The target is the Methylated-DNA-[protein]-cysteine S-methyltransferase DNA binding domain-containing protein from Actinomycetota.

Target sequence: MAAGTSFGEAIETVVARLPVGTVATYGEVAAEAGRPGAARAVGRVLRTTSRPLPWWRVVTSAGRLVPGLEVEHARRLTAEGVVVVGDHVAGLRTRRVARER

Starting nanobody, numbered sequentially along the chain: QVQLVESGGGLVQAGGSLRLSCAASGRTDNLYLLGWYRQAPGKQRELVAAIVGGDEIVYGDFVKGRFTISRGNAKNTVYLQMNSLSVEDTAVYYCAAQQAAKSTLSYVVVVRPFYWGQGTQVTVSS

Backbone model:
């Protein structure tokens, strides 16, 4: 994290860099932004940011979509080739997809 | 870099059954999805059944227990057992695959665009 950069700005930078087809968890974004364990802060930043960030590329560790926005969230992920079933991203509960450590 | 070869389509009476097969070859060590989509004339391609993330099985809502996806003895072969077929199941059925890769962010997963087979026609007569 650069000097003078807030954690919220670090979160925004991490999320802004997520490419099309990405599925990241709130905890993974928090860790990449420099504070492992700060998953709730990621959620707050994404709800309150004025930047047009690809928020739909971030889900819970179980793959769950944003409560209250499941239809829009699923639509955006499906358009990027991500398989969504009900209100969760498929295939995240196993360890057979190439996973970060 | 993934090749998909499907077979097993054909003409069947309503109420009948078919079994489709698909073999994937090439770079298959990082498959995220292997399964089946279908496309009827004038409609968009839709999910029928897939194995996702190595072992999560998903079905399209219209399947309603009539179809079963399974792995073959060969690692990258999948089957679709289709029972209780109706005329509404008439479509071209495509084997489909997606790879996954690590992101430059070290631990996030990036789902790649689909690879498609040539398609196999399933026609259900009344």
């Amino acid at each position: 994290m650069a000097a003078g950069t807030s954690f919220g700005e670090a979160i925004e930078t991490v999320v802004a860099r997520l490419p099309v087809g990405t599925v990241a968890t709130y905890g993974e974004v928090a860790a990449e932004a420099g504070r492992p364990g700060a998953a709730r802060a990621v959620g707050r930043v994404l709800r309150t940011t004025s930047r047009p960030l690809p928020w739909w590329r971030v889900v819970t560790s179980a793959g769950r979509l944003v409560p209250g926005l499941e239809v829009e969230h699923a639509r955006r992920l499906t358009a990027e080739g991500v398989v969504v079933v009900g209100d969760h991203v498929a295939g995240l509960r196993t360890r057979r997809v190439a996973r970060e450590r | 870099q993934v090749q998909l070869v499907e077979s097993g389509g054909g003409l069947v009476q309503a109420g009948g059954s078919l079994r489709l097969s698909c073999a994937a070859s090439g770079r298959t060590d990082n498959l995220y999805l292997l399964g089946w989509y279908r496309q009827a004339p004038g409609k968009q391609r839709e999910l029928v059944a897939a194995i996702v993330g190595g072992d999560e099985i998903v079905y399209g809502d219209f399947v309603k227990g009539r179809f079963t996806i399974s792995r073959g003895n060969a690692k990258n072969t999948v089957y679709l057992q289709m029972n209780s077929l109706s005329v509404e199941d008439t479509a071209v059925y495509y084997c489909a695959a997606q790879q996954a890769a690590k992101s430059t962010l070290s631990y996030v997963v990036v789902v790649r665009p689909f690879y498609w087979g040539q398609g196999t026609q399933v026609t259900v007569s009344s």

All structures and effects on binding described here come from computed models of the complex, not from measurement.

The first trial makes two replacements in the nanobody's CDR3, V111P and P113R, and is predicted to diminish binding. Val111 lies against target Val82 and shares a backbone hydrogen bond with target Gly21. Proline, which has no amide hydrogen, keeps neither interaction, and the binder shifts. Position 113 has no steady contact before or after, so Pro111 is the likelier cause, though it is not tested alone. The starting design remains the parent, the best design so far, on which the next trial builds.

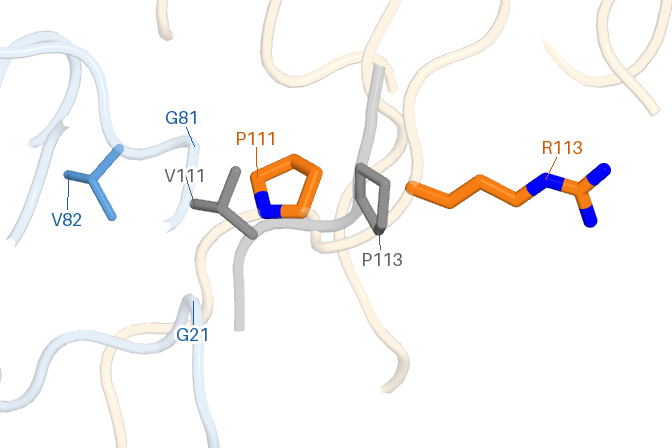
V111P and P113R with target Gly21, Gly81 and Val82, showing old side chains in gray, new ones in orange and target residues in blue. Only one of the repeated predictions is pictured each time, with dashes for its possible hydrogen bonds; the text follows the consensus of the predictions, so the two can differ.

Pairing Y32L in CDR1 with V108N in CDR3 has a strongly negative predicted effect. Leucine cannot reproduce the hydrogen bond from Tyr32 to the backbone of target Ala90. Val108 rests on target Thr22 and Ala24, whereas the polar asparagine only grazes Glu28 in a shifted pose. Either loss could be responsible.

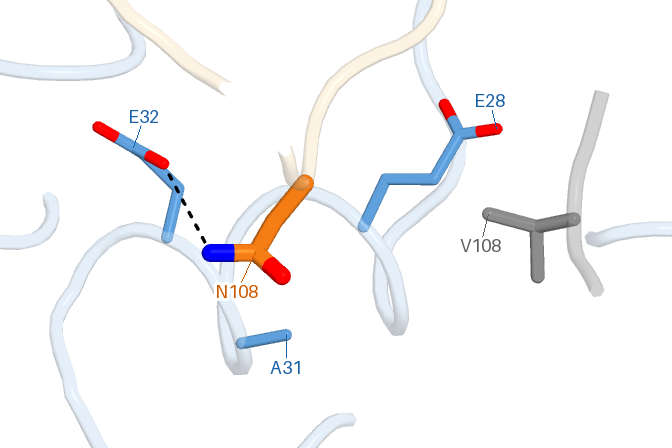
V108N near target Glu28, Ala31 and Glu32, with the old binder laid onto the new pose.

E56D, in CDR2, is predicted to diminish binding. Glu56 lies against target Ala90 and hydrogen-bonds to His88 and the Gly91 backbone. Aspartate keeps the Gly91 bond and finds a salt bridge with target Arg93, but gives up His88 and Ala90 as the binder moves. Since the charge is unchanged, glutamate's longer reach seems to be what matters.

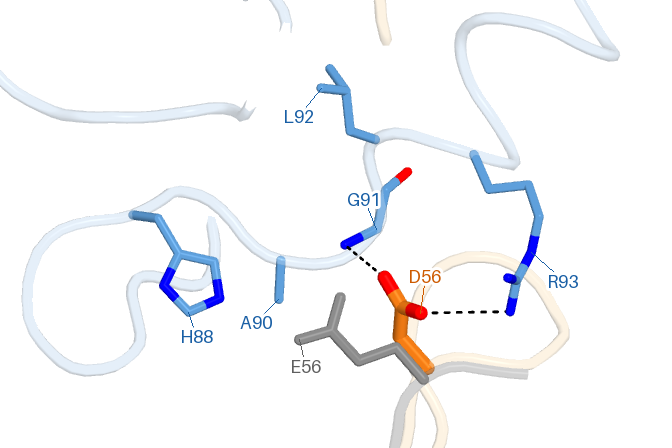
E56D beside target His88, Ala90, Gly91, Leu92 and Arg93.

V111I leaves predicted binding about the same. Isoleucine preserves valine's backbone bond to target Gly21 and its contact with Val82. The extra carbon finds no new partner, and the parent is retained.

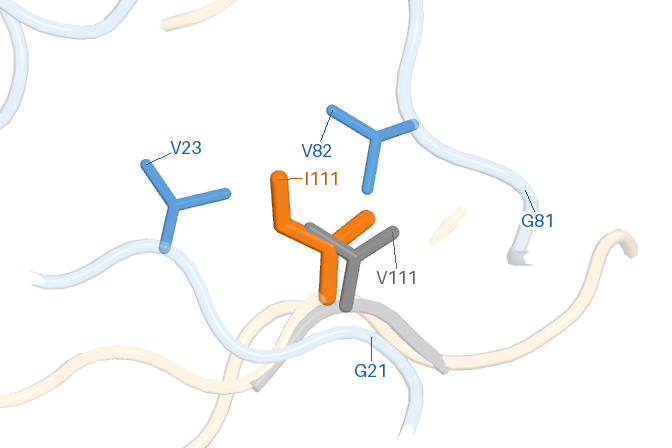
V111I with target Gly21, Val23, Gly81 and Val82.

Together, V109T and V111F in CDR3 are predicted to boost binding. Thr109 keeps valine's backbone bond to target Val23. Phe111 holds on to target Gly21 and Val82 and also reaches Val23, suggesting that the ring covers this nonpolar patch more fully than valine or isoleucine. The pose adjusts, bringing binder Tyr32 against target Gly91 and binder Ala101 against target Glu100. This trial cannot divide the credit, and both replacements pass into the new parent.

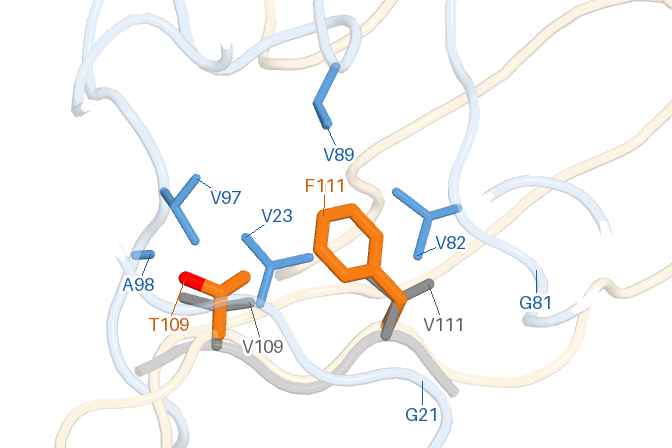
V109T and V111F among target Gly21, Val23, Gly81, Val82, Val89, Val97 and Ala98.

For A100R in CDR3, the predicted effect is strongly negative. Alanine sits at the fringe of target Val97 and Ala98, while arginine merely brushes Gly91 and Leu92. Binder Tyr32 and Val52 lose their contact with target Gly91, so the long side chain may disturb the surrounding fit while offering little in return.

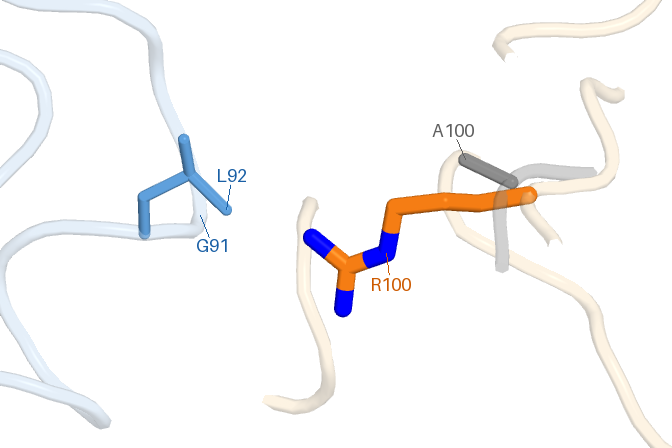
A100R near target Gly91 and Leu92.

The neighboring CDR3 replacements K102F and S103Y are predicted to diminish binding. Lys102 forms a salt bridge with target Glu28 and backbone hydrogen bonds with Ala98 and Glu100, and the backbone of binder Ser103 bonds to target Arg99. Afterward, Phe102 leans on target Arg95 and Arg99, and Tyr103 scarcely reaches Pro19. Aromatic surface appears to be a poor exchange for these polar links.

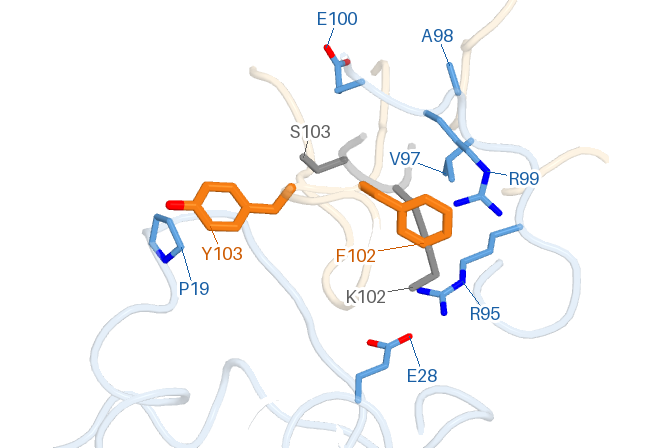
K102F and S103Y with target Pro19, Glu28, Arg95 and Val97 through Glu100.

Y107E, further along CDR3, has a positive predicted effect. Tyrosine lies across target Leu18, Ala24, Glu28 and Glu32. Glutamate instead settles against the helical residues Ala31 and Glu32, bonds to Glu32 through its own backbone, and forms a salt bridge with target Arg99. That positive partner plausibly explains why an acid suits a site so close to other acids. The parent now carries Y107E, V109T and V111F.

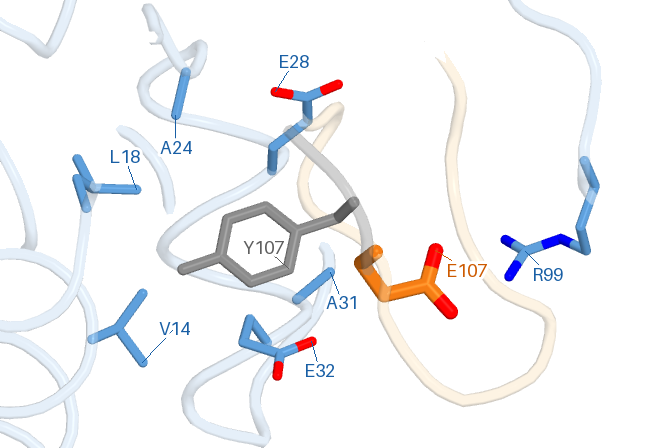
Y107E among target Val14, Leu18, Ala24, Glu28, Ala31, Glu32 and Arg99.

S103I is predicted to diminish binding sharply. The backbone bond from Ser103 to target Arg99 disappears, and isoleucine finds no lasting contact. A bulky, branched side chain may prevent the loop from presenting its backbone in the same way.

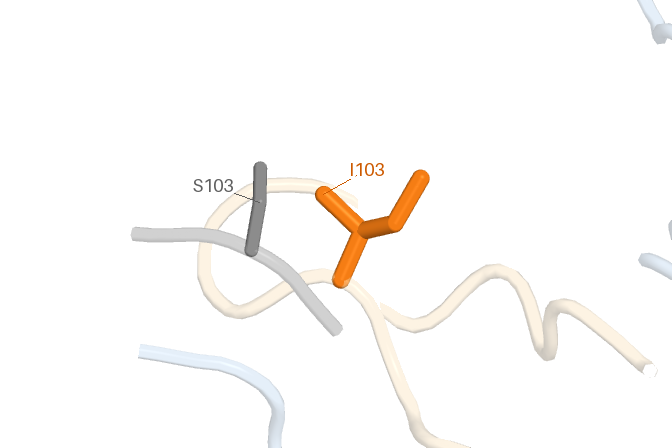
S103I with the old binder laid onto the new pose and no target residue close enough to draw.

With T109S, the predicted effect is strongly negative. In the current parent, Thr109 hydrogen-bonds to target Glu28 through both backbone and side chain, and touches Val97. Serine loses these contacts and returns to the earlier backbone pairing with target Val23 as the pose shifts. Both residues have a hydroxyl, so threonine's methyl group probably helps hold the arrangement in place.

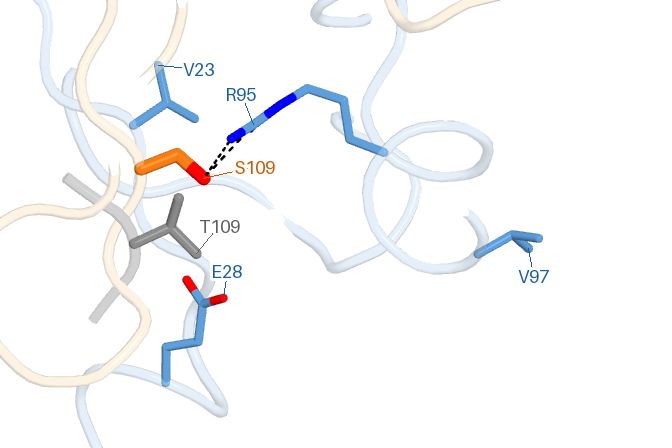
T109S with target Val23, Glu28, Arg95 and Val97.

E107S is predicted to diminish binding. Serine touches target Glu28 but surrenders glutamate's contacts with Ala31 and Glu32 and its salt bridge to Arg99. A short, neutral side chain apparently cannot link these parts of the target.

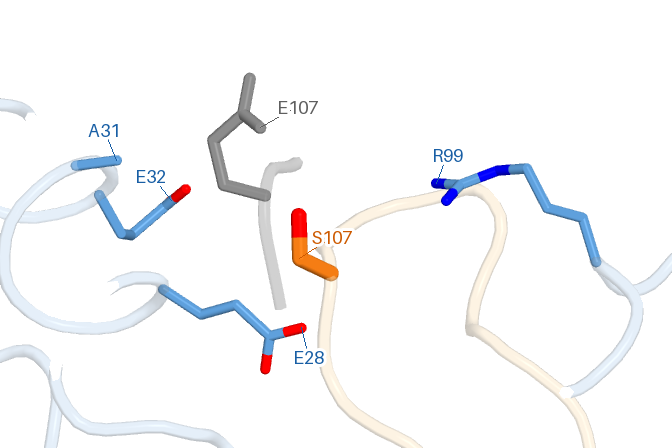
E107S beside target Glu28, Ala31, Glu32 and Arg99.

F111V, which restores the starting residue, has a negative predicted effect. In this parent, Phe111 lies against target Thr22 and Val23, with a backbone bond to Thr22. Valine offers only a backbone bond to target Gly21, and the binder shifts, parting its Lys102 from target Ala98. The reversal isolates a contribution from phenylalanine, at least in this background.

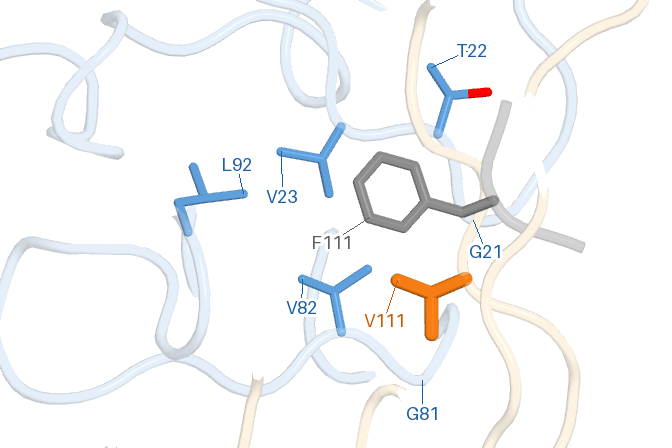
F111V with target Gly21, Thr22, Val23, Gly81, Val82 and Leu92.

The predicted effect of E107H is negative. Histidine only skims target Glu28 in an altered pose, without glutamate's hold on Ala31, Glu32 and Arg99. Tyrosine, serine and histidine differ widely in size yet all trail glutamate, which points to the value of its negative charge.

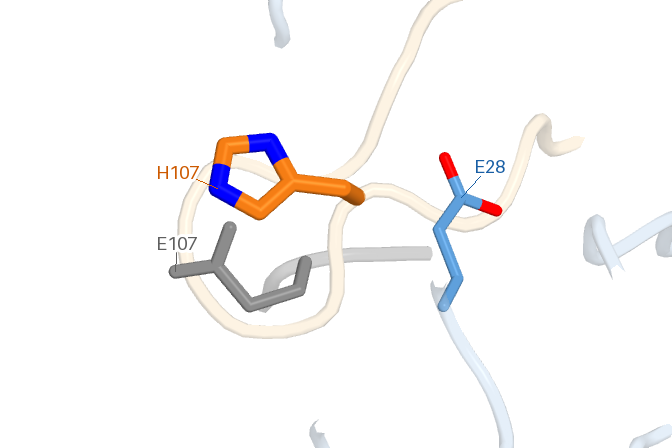
E107H near target Glu28, with the old binder laid onto the new pose.

V108K is predicted to diminish binding greatly. Valine now sits against target Glu28 and Glu32, while lysine forms a salt bridge with Glu32 and stretches over Leu18, Thr22 and Ala24. These seemingly favorable contacts do not explain the result. The cost may lie elsewhere, as binder Lys102 loses contact with target Arg99 and binder Val58 with target Val83.

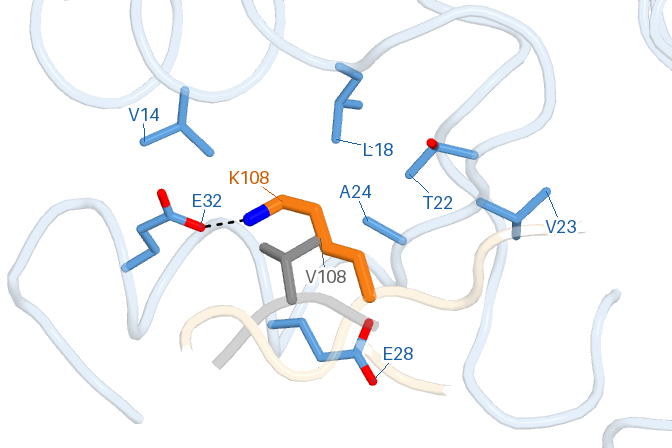
V108K among target Val14, Leu18, Thr22, Val23, Ala24, Glu28 and Glu32.

In CDR2, G53K has a strongly negative predicted effect. Glycine lightly touches target Gly91 and Arg95, and lysine manages only a glancing contact with Gly91. The pose changes, separating binder Tyr32 from target Arg95. Glycine may be needed for its small size or backbone flexibility.

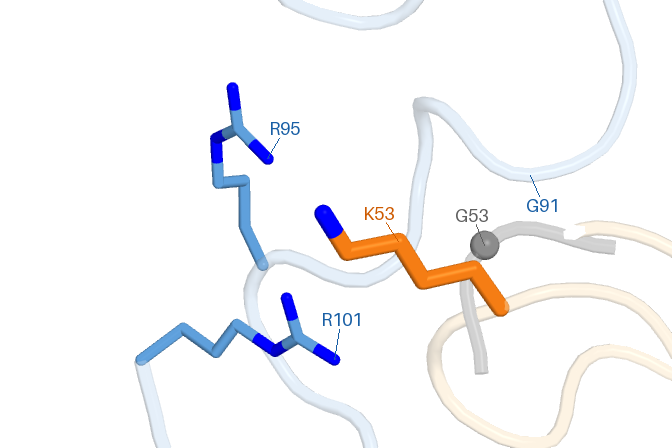
G53K with target Gly91, Arg95 and Arg101.

Combining T109P with F111H is predicted to diminish binding severely. The parent uses these positions to engage target Glu28, Val97, Thr22 and Val23, but the variant cannot be placed reliably on the target, so its contacts are unknown. Proline removes a hydroxyl and an amide hydrogen, and histidine makes the ring more polar; either could contribute.

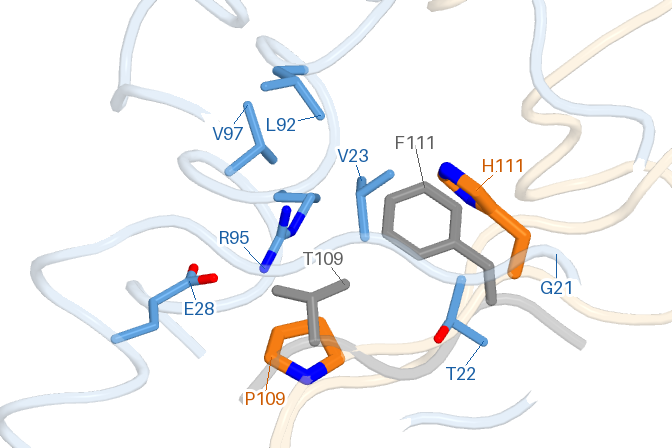
T109P and F111H with target Gly21, Thr22, Val23, Glu28, Leu92, Arg95 and Val97.

For Y32D in CDR1, the predicted effect is strongly negative. Tyrosine hydrogen-bonds to the backbone of target Ala90 and rests against Gly91 and Arg95. Aspartate is presumably too short to do the same, although the modelled pose is too uncertain to show what happens.

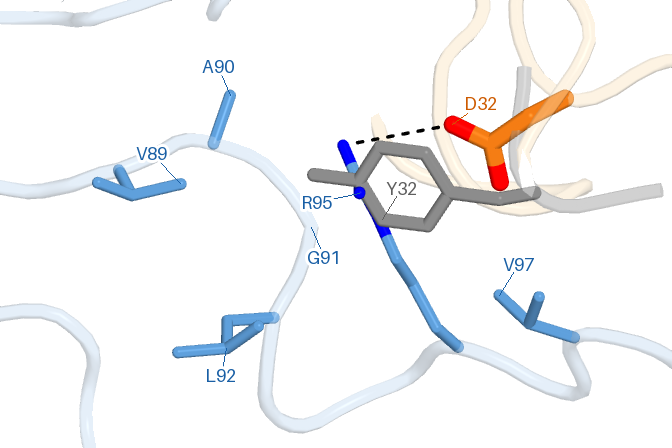
Y32D near target Val89 through Leu92, Arg95 and Val97.

A100D is predicted to diminish binding markedly. Alanine's backbone bond to target Arg95 gives way to a salt bridge with the same residue, but binder Ala101 loses target Glu100, and binder Lys102 loses contacts with target Ala98 and Arg99. Since arginine also fares badly here, the position seems to need a small, uncharged residue.

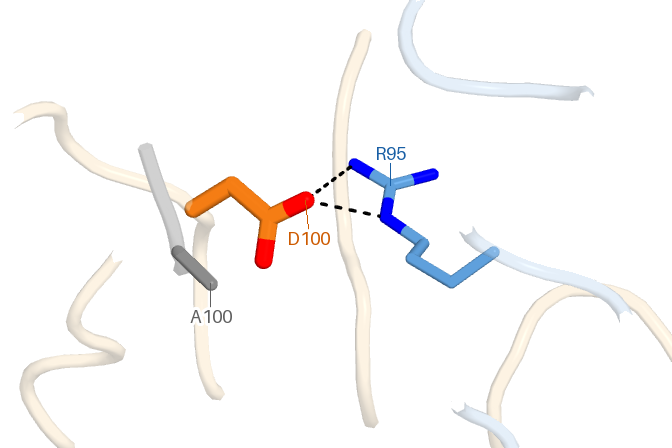
A100D beside target Arg95.

L105I, in CDR3, has a strongly negative predicted effect. Leucine only brushes target Glu32 and Arg99, and isoleucine makes no stable contact. So small a loss does not account for the outcome, though branching next to the backbone might reshape the loop.

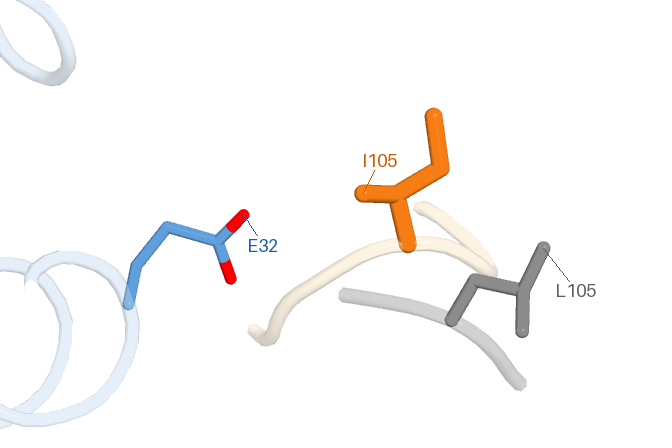
L105I near target Glu32.

The best design overall carries Y107E, V109T and V111F. It has a confidently modelled interface and is predicted to bind far better than the starting nanobody.

Final sequence: QVQLVESGGGLVQAGGSLRLSCAASGRTDNLYLLGWYRQAPGKQRELVAAIVGGDEIVYGDFVKGRFTISRGNAKNTVYLQMNSLSVEDTAVYYCAAQQAAKSTLSEVTVFRPFYWGQGTQVTVSS

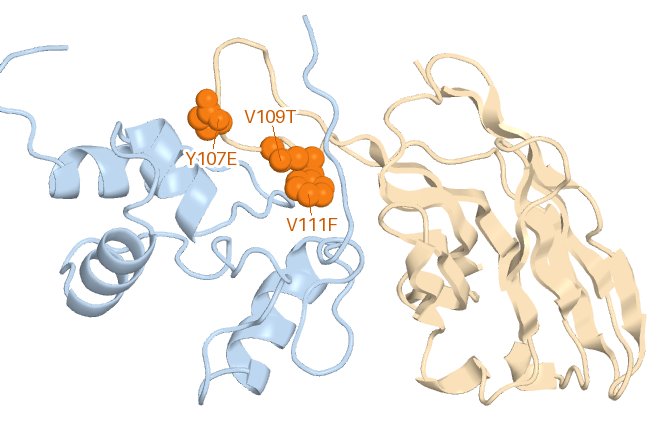
The final complex, with the target in pale blue, the binder in pale orange and the Y107E, V109T and V111F side chains as orange spheres.

Against this target, the predictions favor a CDR3 that joins the helix bearing Glu28 and Glu32 to the loop from Arg95 to Arg101. The preferred binder residues are glutamate at 107 to pair with target Arg99, threonine at 109 to meet Glu28 and Val97, and phenylalanine at 111 to cover Thr22 and Val23. Small residues at binder positions 100 and 103, together with Lys102, support backbone bonding along the target loop, and Leu105 and Val108 are best retained.

Outside CDR3, the models favor Tyr32 and the long acid Glu56 against the target's His88 to Gly91 stretch, with glycine kept at binder position 53. Binder Val52, Asp55 and Val58 also make contacts, but no trial varies them. The changes to avoid are bulk or charge at the small positions, proline where the backbone forms hydrogen bonds, and new salt bridges that come at the expense of neighboring contacts. Even replacements as conservative as E56D, T109S and L105I are predicted to diminish binding, so length and branching deserve as much care as chemical class.